The target is a gamma-butyrobetaine hydroxylase-like N-terminal domain-containing protein from unclassified Chloroflexota.

Target sequence: MEPEEIEVDRPKAEIRIKWNDGHAGYTELSTLRWNCPCAACKGEMGQPGRLAFINRLNPEETRLSRLEAVGLYALKPVWEDGHETGLYTYEHLRDLCQCEECMAAKPGKFKNRRLVG

Starting antibody Fv, numbered sequentially along each chain: VH: DVQLQESGPSLVKPSQTLSLTCSVTGDSISDDAWSWIRKFPGNRLEYMGYVNDEGKTEYNPSLKSRISITRDTSKNQYYLDLNSVTTEDTATYYCANQYFDYWGQGTLVTVSA VL: DIVLTQSPATLSVTPGNSVSLSCRASQSIERQLHWYQQKSHESPRLLIKYANKRESGIPSRFRGRGRGTRFRLSINSVETEDFGMYFCQQIYIVNRTFGGGTKLEIK

Computed backbone of the complex, before any changes:
Amino acid sequence: MEPEEIEVDRPKAEIRIKWNDGHAGYTELSTLRWNCPCAACKGEMGQPGRLAFINRLNPEETRLSRLEAVGLYALKPVWEDGHETGLYTYEHLRDLCQCEECMAAKPGKFKNRRLVG
Amino acid sequence: DVQLQESGPSLVKPSQTLSLTCSVTGDSISDDAWSWIRKFPGNRLEYMGYVNDEGKTEYNPSLKSRISITRDTSKNQYYLDLNSVTTEDTATYYCANQYFDYWGQGTLVTVSA
Amino acid sequence: DIVLTQSPATLSVTPGNSVSLSCRASQSIERQLHWYQQKSHESPRLLIKYANKRESGIPSRFRGRGRGTRFRLSINSVETEDFGMYFCQQIYIVNRTFGGGTKLEIK
């Protein structure tokens, strides 16, 4: 499963993806950042990452400077706070889809979202 | 606007527990994470630890055996307890929010016999 | 843990001249570095977020730069109210350590 089109919708603060299976969906930039898979954010080796200990993201942490493709399998957001170590596989991005259909299939997945502010 | 104010004793004897309160106004402590920082004589700052919106804590490893940070959301306050103090714990103690854009005024605590 | 080394320890300057303060991290912290000013008898004041993002209300003569392990704070045309202590802090890991500080004093 691969994206055919990827758009950064800055007014809505979303990434929007049309997939090669015909699905069209989106993920909010704040959701993307809260789910950053890098070691500093998520943690590793039995140690929690920084996102486990904060309840709020600064605006700079949820605005993209750019979005880069990595190989044929992932996207790398580059955020305005300078963070760029998160590699989101296309499978992970599909799992983060917030369209109505995807949210209905995964009730409660995003219920513990933190604030941006 | 968010305001933070430290309160507690200004003098503590060695081997006792130093206990401080941070009172927060202008925001609910449930909406942020809250830290303690201290400044030693000689102007060195030390991050001590914090408590988050879920009550989870993380402490500076150098203090982990002696420190406790707690909160009371009904009073909109959070607290520092530092056990078994010595004269090396003499410092100005500050409370601050998670991104350190709000700081209390600081309270000097002297540890002396 | 991440050690931040600030240099110089003391910097003497005549008002009107420009200065540059240094902060070096023991490992890469990306741009997860903040700068604070602390004047005598005051709380620390946040100046710069994320290495180069000036906080609201901070004069444009304060400029930050750097990423990875090397960071600088520049003050163009130092004013008398700028004298005091300057600290860097990393927020990359949970134990959010400070540098040792640079004292900016009148020459």
């Amino acid at each position: 499963m691969e994206p055919e089109e990827i758009e950064v919708d800055r007014p809505k603060a979303e990434i929007r993806i049309k997939w090669n299976d015909g699905h069209a969906g989106y993920t909010e930039l704040s959701t993307l950042r809260w789910n950053c898979p890098c070691a500093a954010c998520k943690g590793e080796m039995g140690q929690p990452g920084r996102l486990a200990f904060i309840n709020r993201l600064n605006p700079e942490e949820t605005r993209l400077s750019r979005l880069e493709a990595v190989g044929l399998y992932a996207l790398k957001p580059v955020w305005e706070d300078g963070h760029e170590t998160g590699l989101y596989t296309y499978e992970h991005l599909r799992d983060l889809c917030q369209c109505e259909e995807c949210m209905a299939a995964k009730p409660g997945k995003f219920k513990n979202r933190r604030l941006v502010g | 606007d968010v305001q933070l104010q430290e309160s507690g004793p200004s003098l503590v004897k060695p081997s006792q527990t130093l206990s401080l309160t941070c009172s927060v106004t202008g925001d609910s402590i449930s909406d942020d994470a809250w830290s303690w920082i201290r400044k030693f004589p000689g102007n060195r700052l030390e991050y001590m630890g914090y408590v988050n919106d879920e009550g989870k804590t993380e402490y500076n490893p150098s203090l982990k055996s002696r420190i406790s940070i707690t909160r009371d959301t009904s009073k909109n306050q959070y607290y520092l307890d530092l056990n078994s103090v010595t004269t090396e714990d003499t410092a100005t103690y500050y409370c601050a929010n998670q991104y350190f854009d709000y700081w209390g005024q600081g309270t000097l605590v002297t540890v002396s016999a | 843990d991440i050690v931040l080394t600030q240099s110089p320890a003391t910097l003497s300057v005549t008002p009107g001249n420009s200065v540059s303060l240094s902060c070096r991290a023991s490992q890469s912290i990306e741009r997860q570095l903040h700068w604070y000013q602390q004047k005598s008898h005051e709380s620390p004041r946040l100046l710069i977020k994320y290495a180069n993002k000036r906080e609201s209300g901070i004069p444009s003569r304060f400029r930050g730069r750097g990423r990875g392990t090397r960071f600088r704070l520049s003050i163009n045309s130092v004013e008398t109210e700028d004298f005091g202590m300057y600290f860097c802090q990393q927020i990359y890991i949970v134990n959010r350590t400070f540098g040792g500080g640079t004292k900016l004093e009148i020459k």

Every structure and outcome here comes from computer prediction rather than laboratory measurement.

What happens when the starting design takes heavy-chain Y50R in CDR-H2 and Y99I in CDR-H3?

Predicted binding is much weaker. Heavy-chain Y50 originally rests against target F53 and hydrogen-bonds to its backbone, while heavy-chain Y99 hydrogen-bonds to target R50, E61 and the backbone of R56. The variant has no reliable pose, but isoleucine cannot supply a tyrosine's side-chain hydrogen bonds, which may be part of the cost. The starting design remains the current lead.

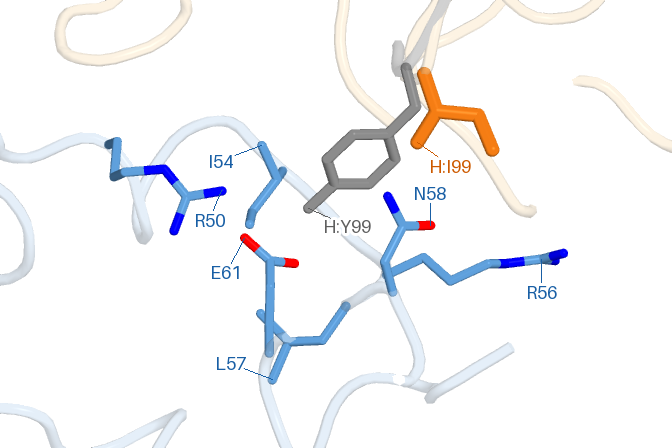
Heavy-chain Y99I is overlaid on the earlier pose near target R50, R56 and E61, with the old side chain gray, the new one orange and target residues blue. Only one of the repeated predictions is pictured each time, with dashes for its possible hydrogen bonds; the description keeps to bonds found in a majority of the models.

How do light-chain E30T in CDR-L1 and Y50R in CDR-L2 fare?

They come out far behind in the prediction. In the current lead, light-chain E30 hydrogen-bonds to target H83 and T85, and light-chain Y50 bonds to target N58 and E61 while lying against E60 and D81. Arginine might seem suited to that acidic patch, but a flat ring may fit it better. The new contacts are too uncertain to tell.

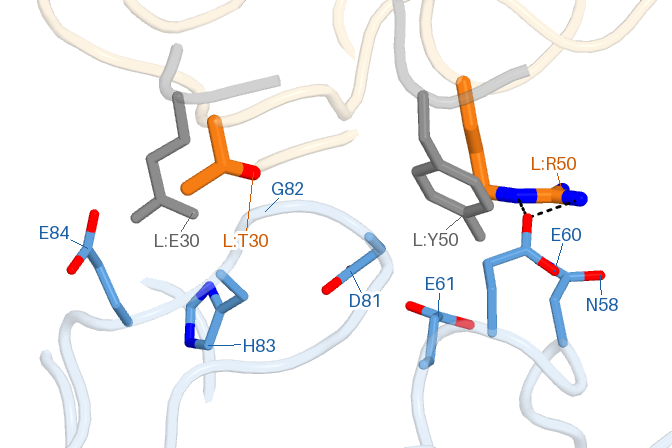
Light-chain Y50R and E30T appear with target N58, E60, E61, D81 and H83.

What follows from lengthening neighboring CDR-H1 side chains with heavy-chain D31E and D32Q?

The modelled interaction gets much weaker, and the antibody cannot be placed with confidence. Heavy-chain D31 uses its backbone to bond to target N55 and R56, and heavy-chain D32 only grazes N55. These contacts do not explain so large a loss from such mild changes.

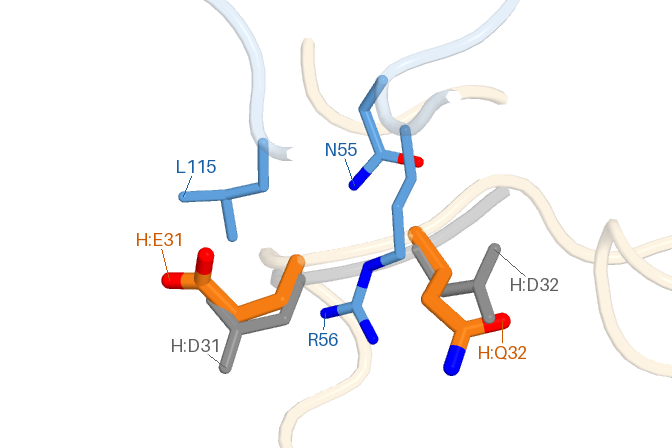
Heavy-chain D31E and D32Q are laid onto the earlier pose beside target N55, R56 and L115.

Where does a variant with heavy-chain Y50R and Q98E plus light-chain R31Q land?

It lands far behind in the prediction, without a dependable pose. Before the changes, heavy-chain Y50 meets target F53, heavy-chain Q98 in CDR-H3 hydrogen-bonds to the side chain and backbone of target N55, and light-chain R31 bonds to the backbone of target E80. Glutamate lacks glutamine's hydrogen-bond donor, a plausible handicap, although any of the changes could be responsible.

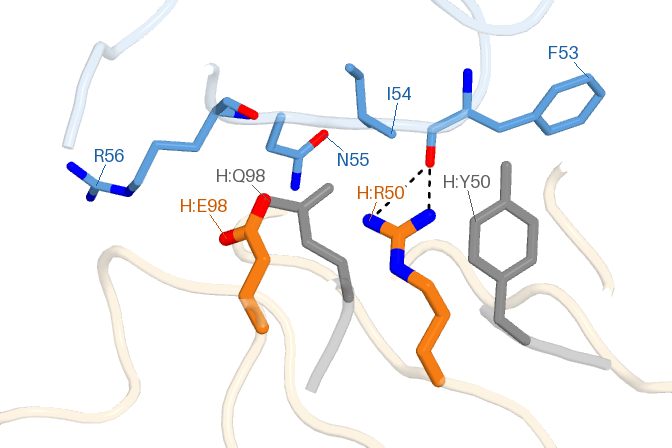
Heavy-chain Q98E and Y50R are shown with target F53, I54, N55 and R56.

What is the effect of light-chain R31H in CDR-L1 together with R96N in CDR-L3?

The pair is expected to reduce affinity. Light-chain H31 still touches target G82 but loses the bond to the E80 backbone, perhaps because histidine is shorter. Light-chain N96 gives up a faint contact with target I54. The pose also shifts, separating heavy-chain Y50 from target F53, so the cost may extend beyond the changed sites.

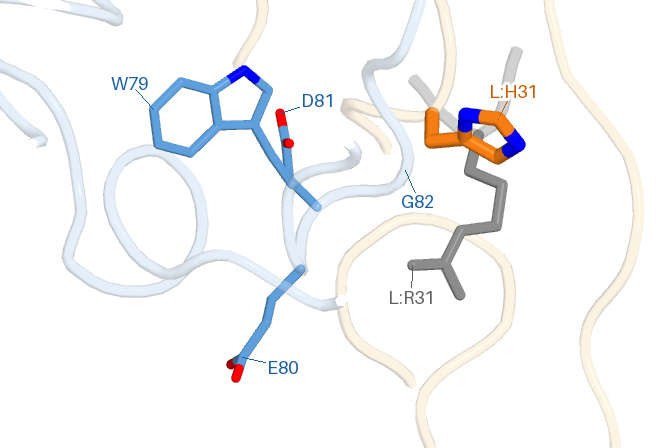
Light-chain R31H is drawn beside target W79, E80, D81 and G82.

How do heavy-chain D32E and N52K, combined with light-chain Y92F, compare with the current lead?

Predicted binding is about the same, and the changes are not kept. Heavy-chain E32 gains a salt bridge to target R56, and heavy-chain K52 in CDR-H2 adds contacts with target F53 and N55. Light-chain F92 sits against target A40 as the tyrosine does. However, heavy-chain Y50 and Y99 lose their bonds to the target backbone, which may cancel the gains.

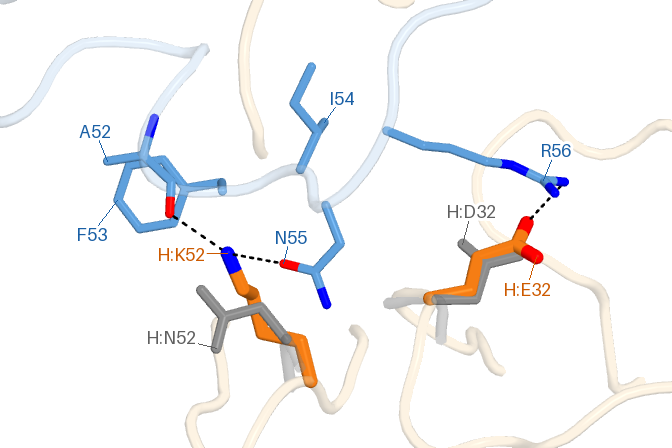
Heavy-chain N52K and D32E appear with target A52, F53, N55 and R56.

What does pairing heavy-chain N52I with Q98E do?

The modelled interaction gets weaker, and the variant's placement is uncertain. Isoleucine has no polar group to reproduce the hydrogen bond from heavy-chain N52 to the backbone of target A52. Glutamate puts a charge where neutral heavy-chain Q98 meets target I54 and N55. Either could account for the decline.

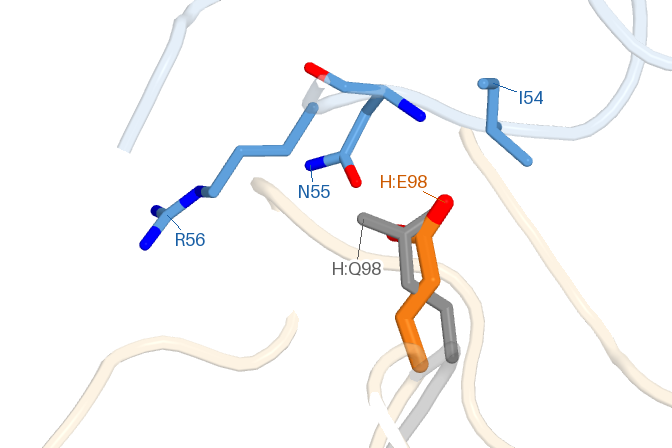
Heavy-chain Q98E is superimposed on the earlier pose next to target I54, N55 and R56.

How does the design respond to light-chain I91L and Y92H in CDR-L3?

It comes out ahead in the prediction and becomes the current lead, carrying both changes forward. Light-chain L91 only brushes target R50, as the isoleucine does. Light-chain H92 trades the tyrosine's packing against target A40 for glancing contact with A40 and R50. The contacts offer no clear reason for the gain.

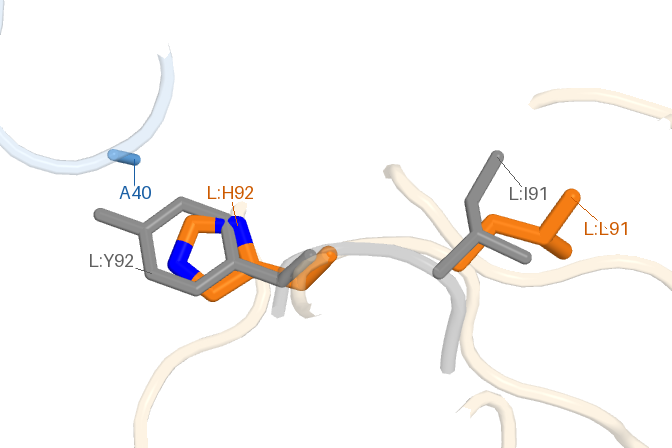
Light-chain Y92H and I91L are shown near target A40.

What comes of heavy-chain S30H and A33L in CDR-H1, along with K56E in CDR-H2?

Predicted binding is much stronger, and all three changes pass into the current lead. Where heavy-chain A33 scarcely reaches the target, L33 nestles against target I54 and N55. Heavy-chain H30 has no stable contact, and heavy-chain E56 lies against target F53 much like the lysine. Nearby, heavy-chain N52 and D53 gain hydrogen bonds to the target's A52 backbone and N55, respectively. Leucine plausibly fills spare room along this stretch, but its contribution is not isolated.

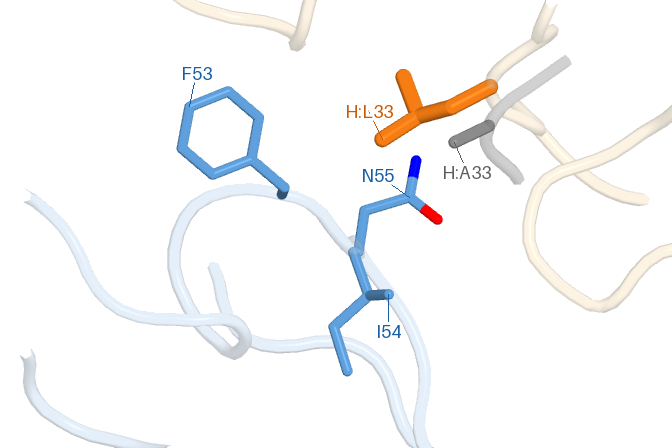
Heavy-chain A33L is drawn with target F53, I54 and N55.

Which way do light-chain Y50D and H92F move the prediction?

They are expected to reduce affinity sharply, and no trustworthy pose emerges. In the current lead, light-chain H92 makes only marginal contact, whereas light-chain Y50 lies against target N58, E60, E61 and D81. Aspartate removes the ring and brings negative charge to an acidic surface, making it the likelier cause.

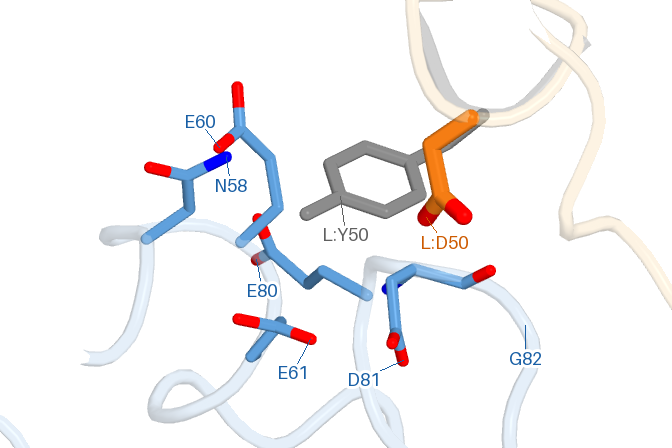
Light-chain Y50D is overlaid on the earlier pose among target N58, E60, E61 and D81.

What about heavy-chain T57L in CDR-H2 with light-chain L91M in CDR-L3?

The modelled interaction gets stronger, so this variant takes over as the current lead. Light-chain M91 hydrogen-bonds through its backbone to target R50, which the leucine only skims, and light-chain K53 gains contact with target E60. Heavy-chain L57 loses the threonine's slight touch on target F53. Since the new bond uses the backbone, methionine may help by adjusting how the loop sits, though neither change is tested alone.

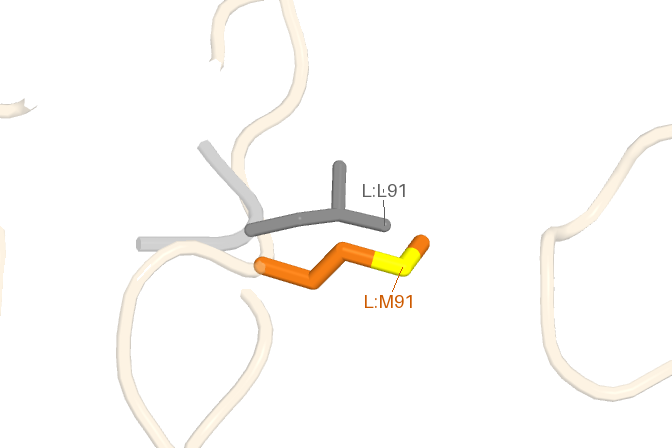
Light-chain L91M is shown with no target residue near enough to draw.

How does a variant carrying heavy-chain H30Q and the light-chain framework change K49N perform?

It falls far behind in the prediction. Light-chain K49 forms a salt bridge with target E60, whereas the shorter, neutral asparagine merely grazes target N58. Heavy-chain position 30 has little contact in either form. The pose moves, and heavy-chain D31 and D32 lose their salt bridges to target R114 and R56. The framework lysine may therefore help hold the antibody's orientation.

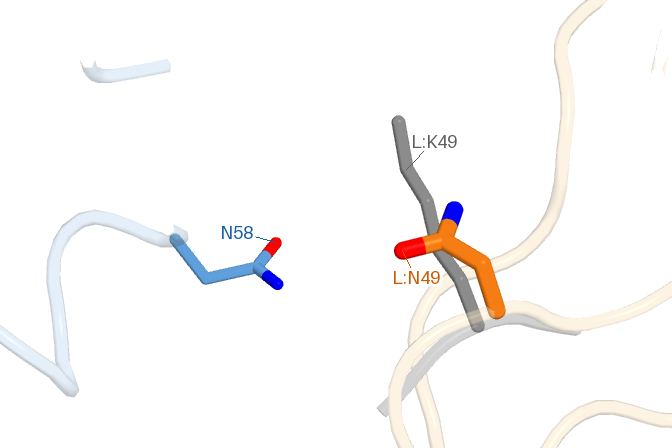
Light-chain K49N appears near target N58, with the earlier binder laid onto the new pose.

What results from heavy-chain L33S and Q98E together with light-chain H92Y?

Predicted binding is far weaker. Small, polar heavy-chain S33 hardly reaches target I54 and N55, which the leucine covers. Heavy-chain E98 keeps the bond to the backbone of target N55 but loses the one to its side chain. Light-chain Y92 regains contact with target A40. A looser hold on target I54 and N55 is a reasonable explanation, though the changes cannot be separated.

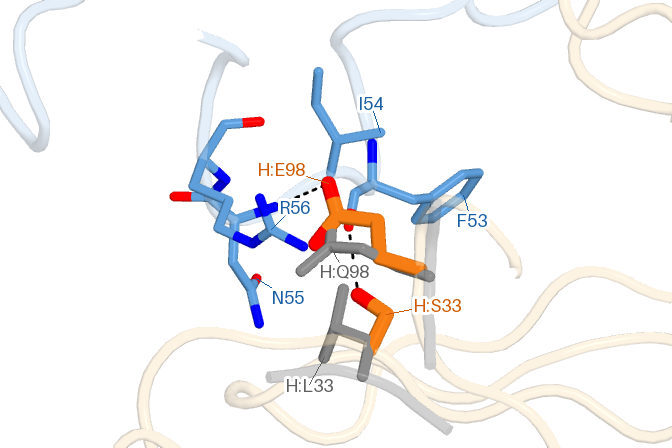
Heavy-chain Q98E and L33S are drawn alongside target F53, I54, N55 and R56.

Where do heavy-chain E58D in CDR-H2 and Y99K in CDR-H3 leave the design?

They leave it far behind in the prediction, with its position on the target unresolved. In the current lead, heavy-chain E58 touches target F53, and heavy-chain Y99 links target R50, R56, N58 and E61. Lysine could in principle pair with target E61, but it lacks the ring and may be repelled by the arginines. The shorter aspartate may also fall short of target F53.

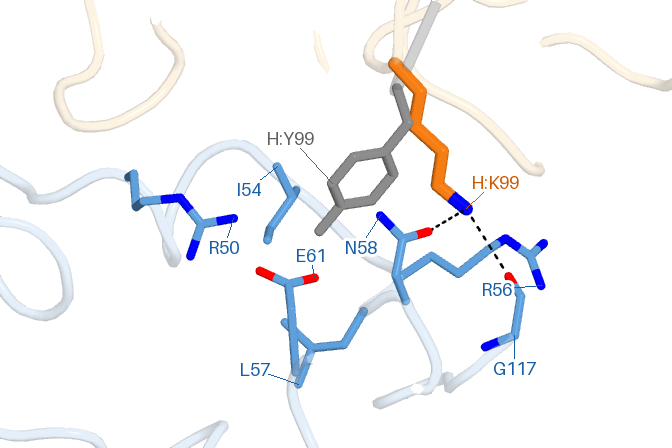
Heavy-chain Y99K is shown among target R50, R56, N58 and E61.

What happens with heavy-chain Y50P plus light-chain Y50E and V94L?

The combination is expected to reduce affinity greatly, and its contacts cannot be assigned reliably. Beforehand, heavy-chain Y50 and light-chain V94 both lean on target F53, while light-chain Y50 covers target E60 and D81. Proline may distort CDR-H2, and glutamate probably suits the acidic patch poorly. The leucine's part is unknown.

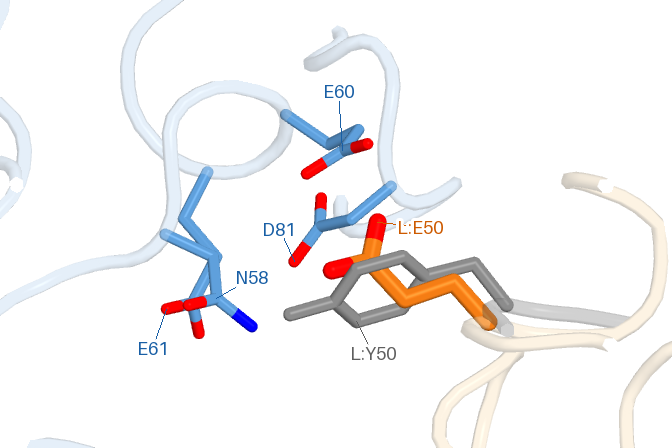
Light-chain Y50E is placed on the earlier pose beside target N58, E60, E61 and D81.

How do heavy-chain N52D and D53E fare alongside light-chain R96S?

The modelled interaction gets much weaker. Heavy-chain D53 lies against target N55 and hydrogen-bonds to it, while heavy-chain N52 and light-chain R96 lightly touch the region around target F53. None of the replacements holds a steady contact, and light-chain M91 loses its bond to target R50. Length may matter at heavy-chain position 53 even when charge is preserved.

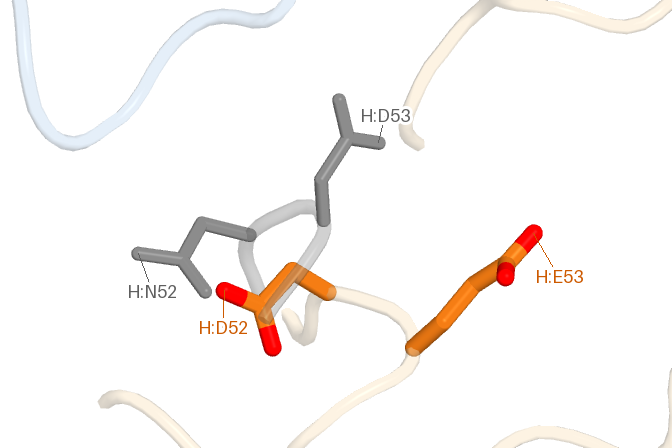
Heavy-chain D53E and N52D are shown with the earlier binder laid onto the new pose and no target residue close enough to draw.

What is the outcome of heavy-chain Y99L with light-chain R31M and Y50L?

Predicted binding is much weaker. Heavy-chain L99 loses the tyrosine's hydrogen bonds and only skims target I54, R56 and N58. Light-chain L50 still meets target E60 and D81 but no longer bonds to N58. Light-chain M31 touches target D81 instead of bonding to the E80 backbone. Hydrophobic contact alone seems a poor substitute on this polar surface.

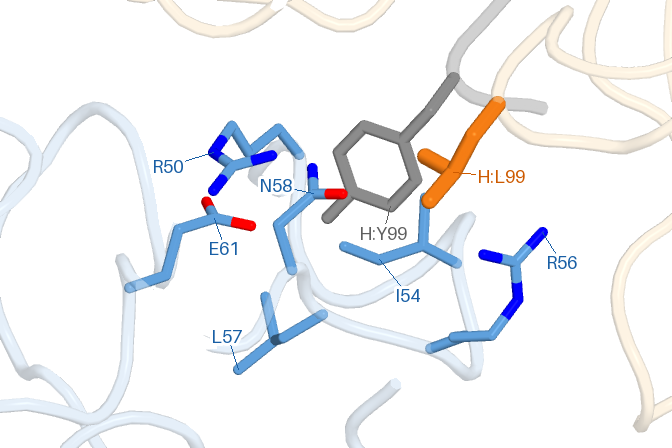
Heavy-chain Y99L appears with target R50, I54, R56, N58 and E61.

What do heavy-chain Y50T and light-chain Y50W do together?

They come out behind in the prediction. Heavy-chain T50 still touches target F53 but loses the bond to its backbone. Light-chain W50 leaves target E60 and D81 for R56, L57, N58 and G117 as the pose shifts, and the salt bridges from heavy-chain D31 and D32 disappear. Tryptophan may be too bulky for the tyrosine's place.

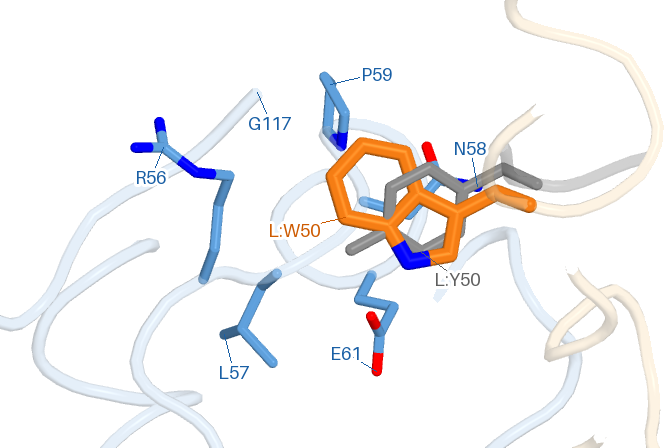
Light-chain Y50W is drawn near target R56, L57, N58 and G117, with the earlier binder overlaid on the new pose.

The best design overall carries heavy-chain S30H, A33L, K56E and T57L with light-chain I91M (by way of leucine) and Y92H. Its predicted binding is much stronger than the starting design's, and its interface is modelled with confidence.

Final sequence: VH: DVQLQESGPSLVKPSQTLSLTCSVTGDSIHDDLWSWIRKFPGNRLEYMGYVNDEGELEYNPSLKSRISITRDTSKNQYYLDLNSVTTEDTATYYCANQYFDYWGQGTLVTVSA VL: DIVLTQSPATLSVTPGNSVSLSCRASQSIERQLHWYQQKSHESPRLLIKYANKRESGIPSRFRGRGRGTRFRLSINSVETEDFGMYFCQQMHIVNRTFGGGTKLEIK

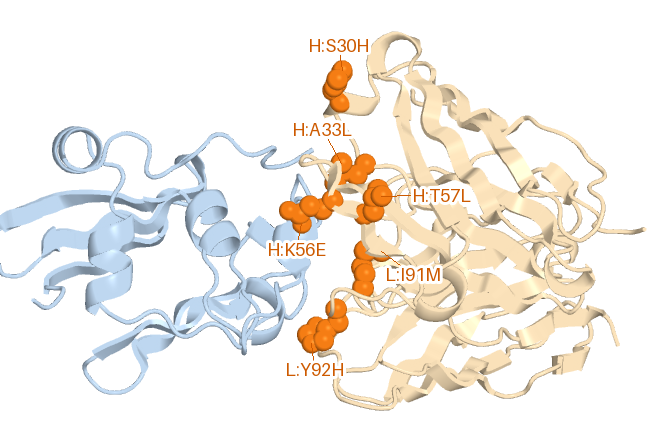
The whole final complex shows the target in pale blue, the binder in pale orange and the side chains that differ from the start as orange spheres.

The predictions favor a heavy chain that closely follows the target from F53 to R56. Heavy-chain Y50 supplies a ring and a hydrogen bond at target F53, and heavy-chain L33 adds hydrophobic bulk at target I54 and N55. A neutral amide at heavy-chain Q98 and a short acid at D53 hydrogen-bond to target N55, while heavy-chain Y99 spans target R50, R56 and E61. Acidic heavy-chain D32 and D101 pair with target R56, and heavy-chain D31 with target R114.

On the light chain, they favor positive K49 and aromatic Y50 beside target E60, with polar light-chain E30, R31 and Q32 bonding to target H83, E80 and D81, respectively. Light-chain M91 and H92 are the preferred CDR-L3 pair among those tried, for reasons that are less clear, and light-chain V94 adds a small hydrophobic contact at target G49 and F53.

The predictions argue against replacing heavy-chain Y50, heavy-chain Y99 or light-chain Y50, putting an acid at heavy-chain position 98 or facing the target's acidic patch, shrinking heavy-chain L33, or removing the charge of light-chain K49. Because every variant combines changes, these preferences for individual positions remain inferences.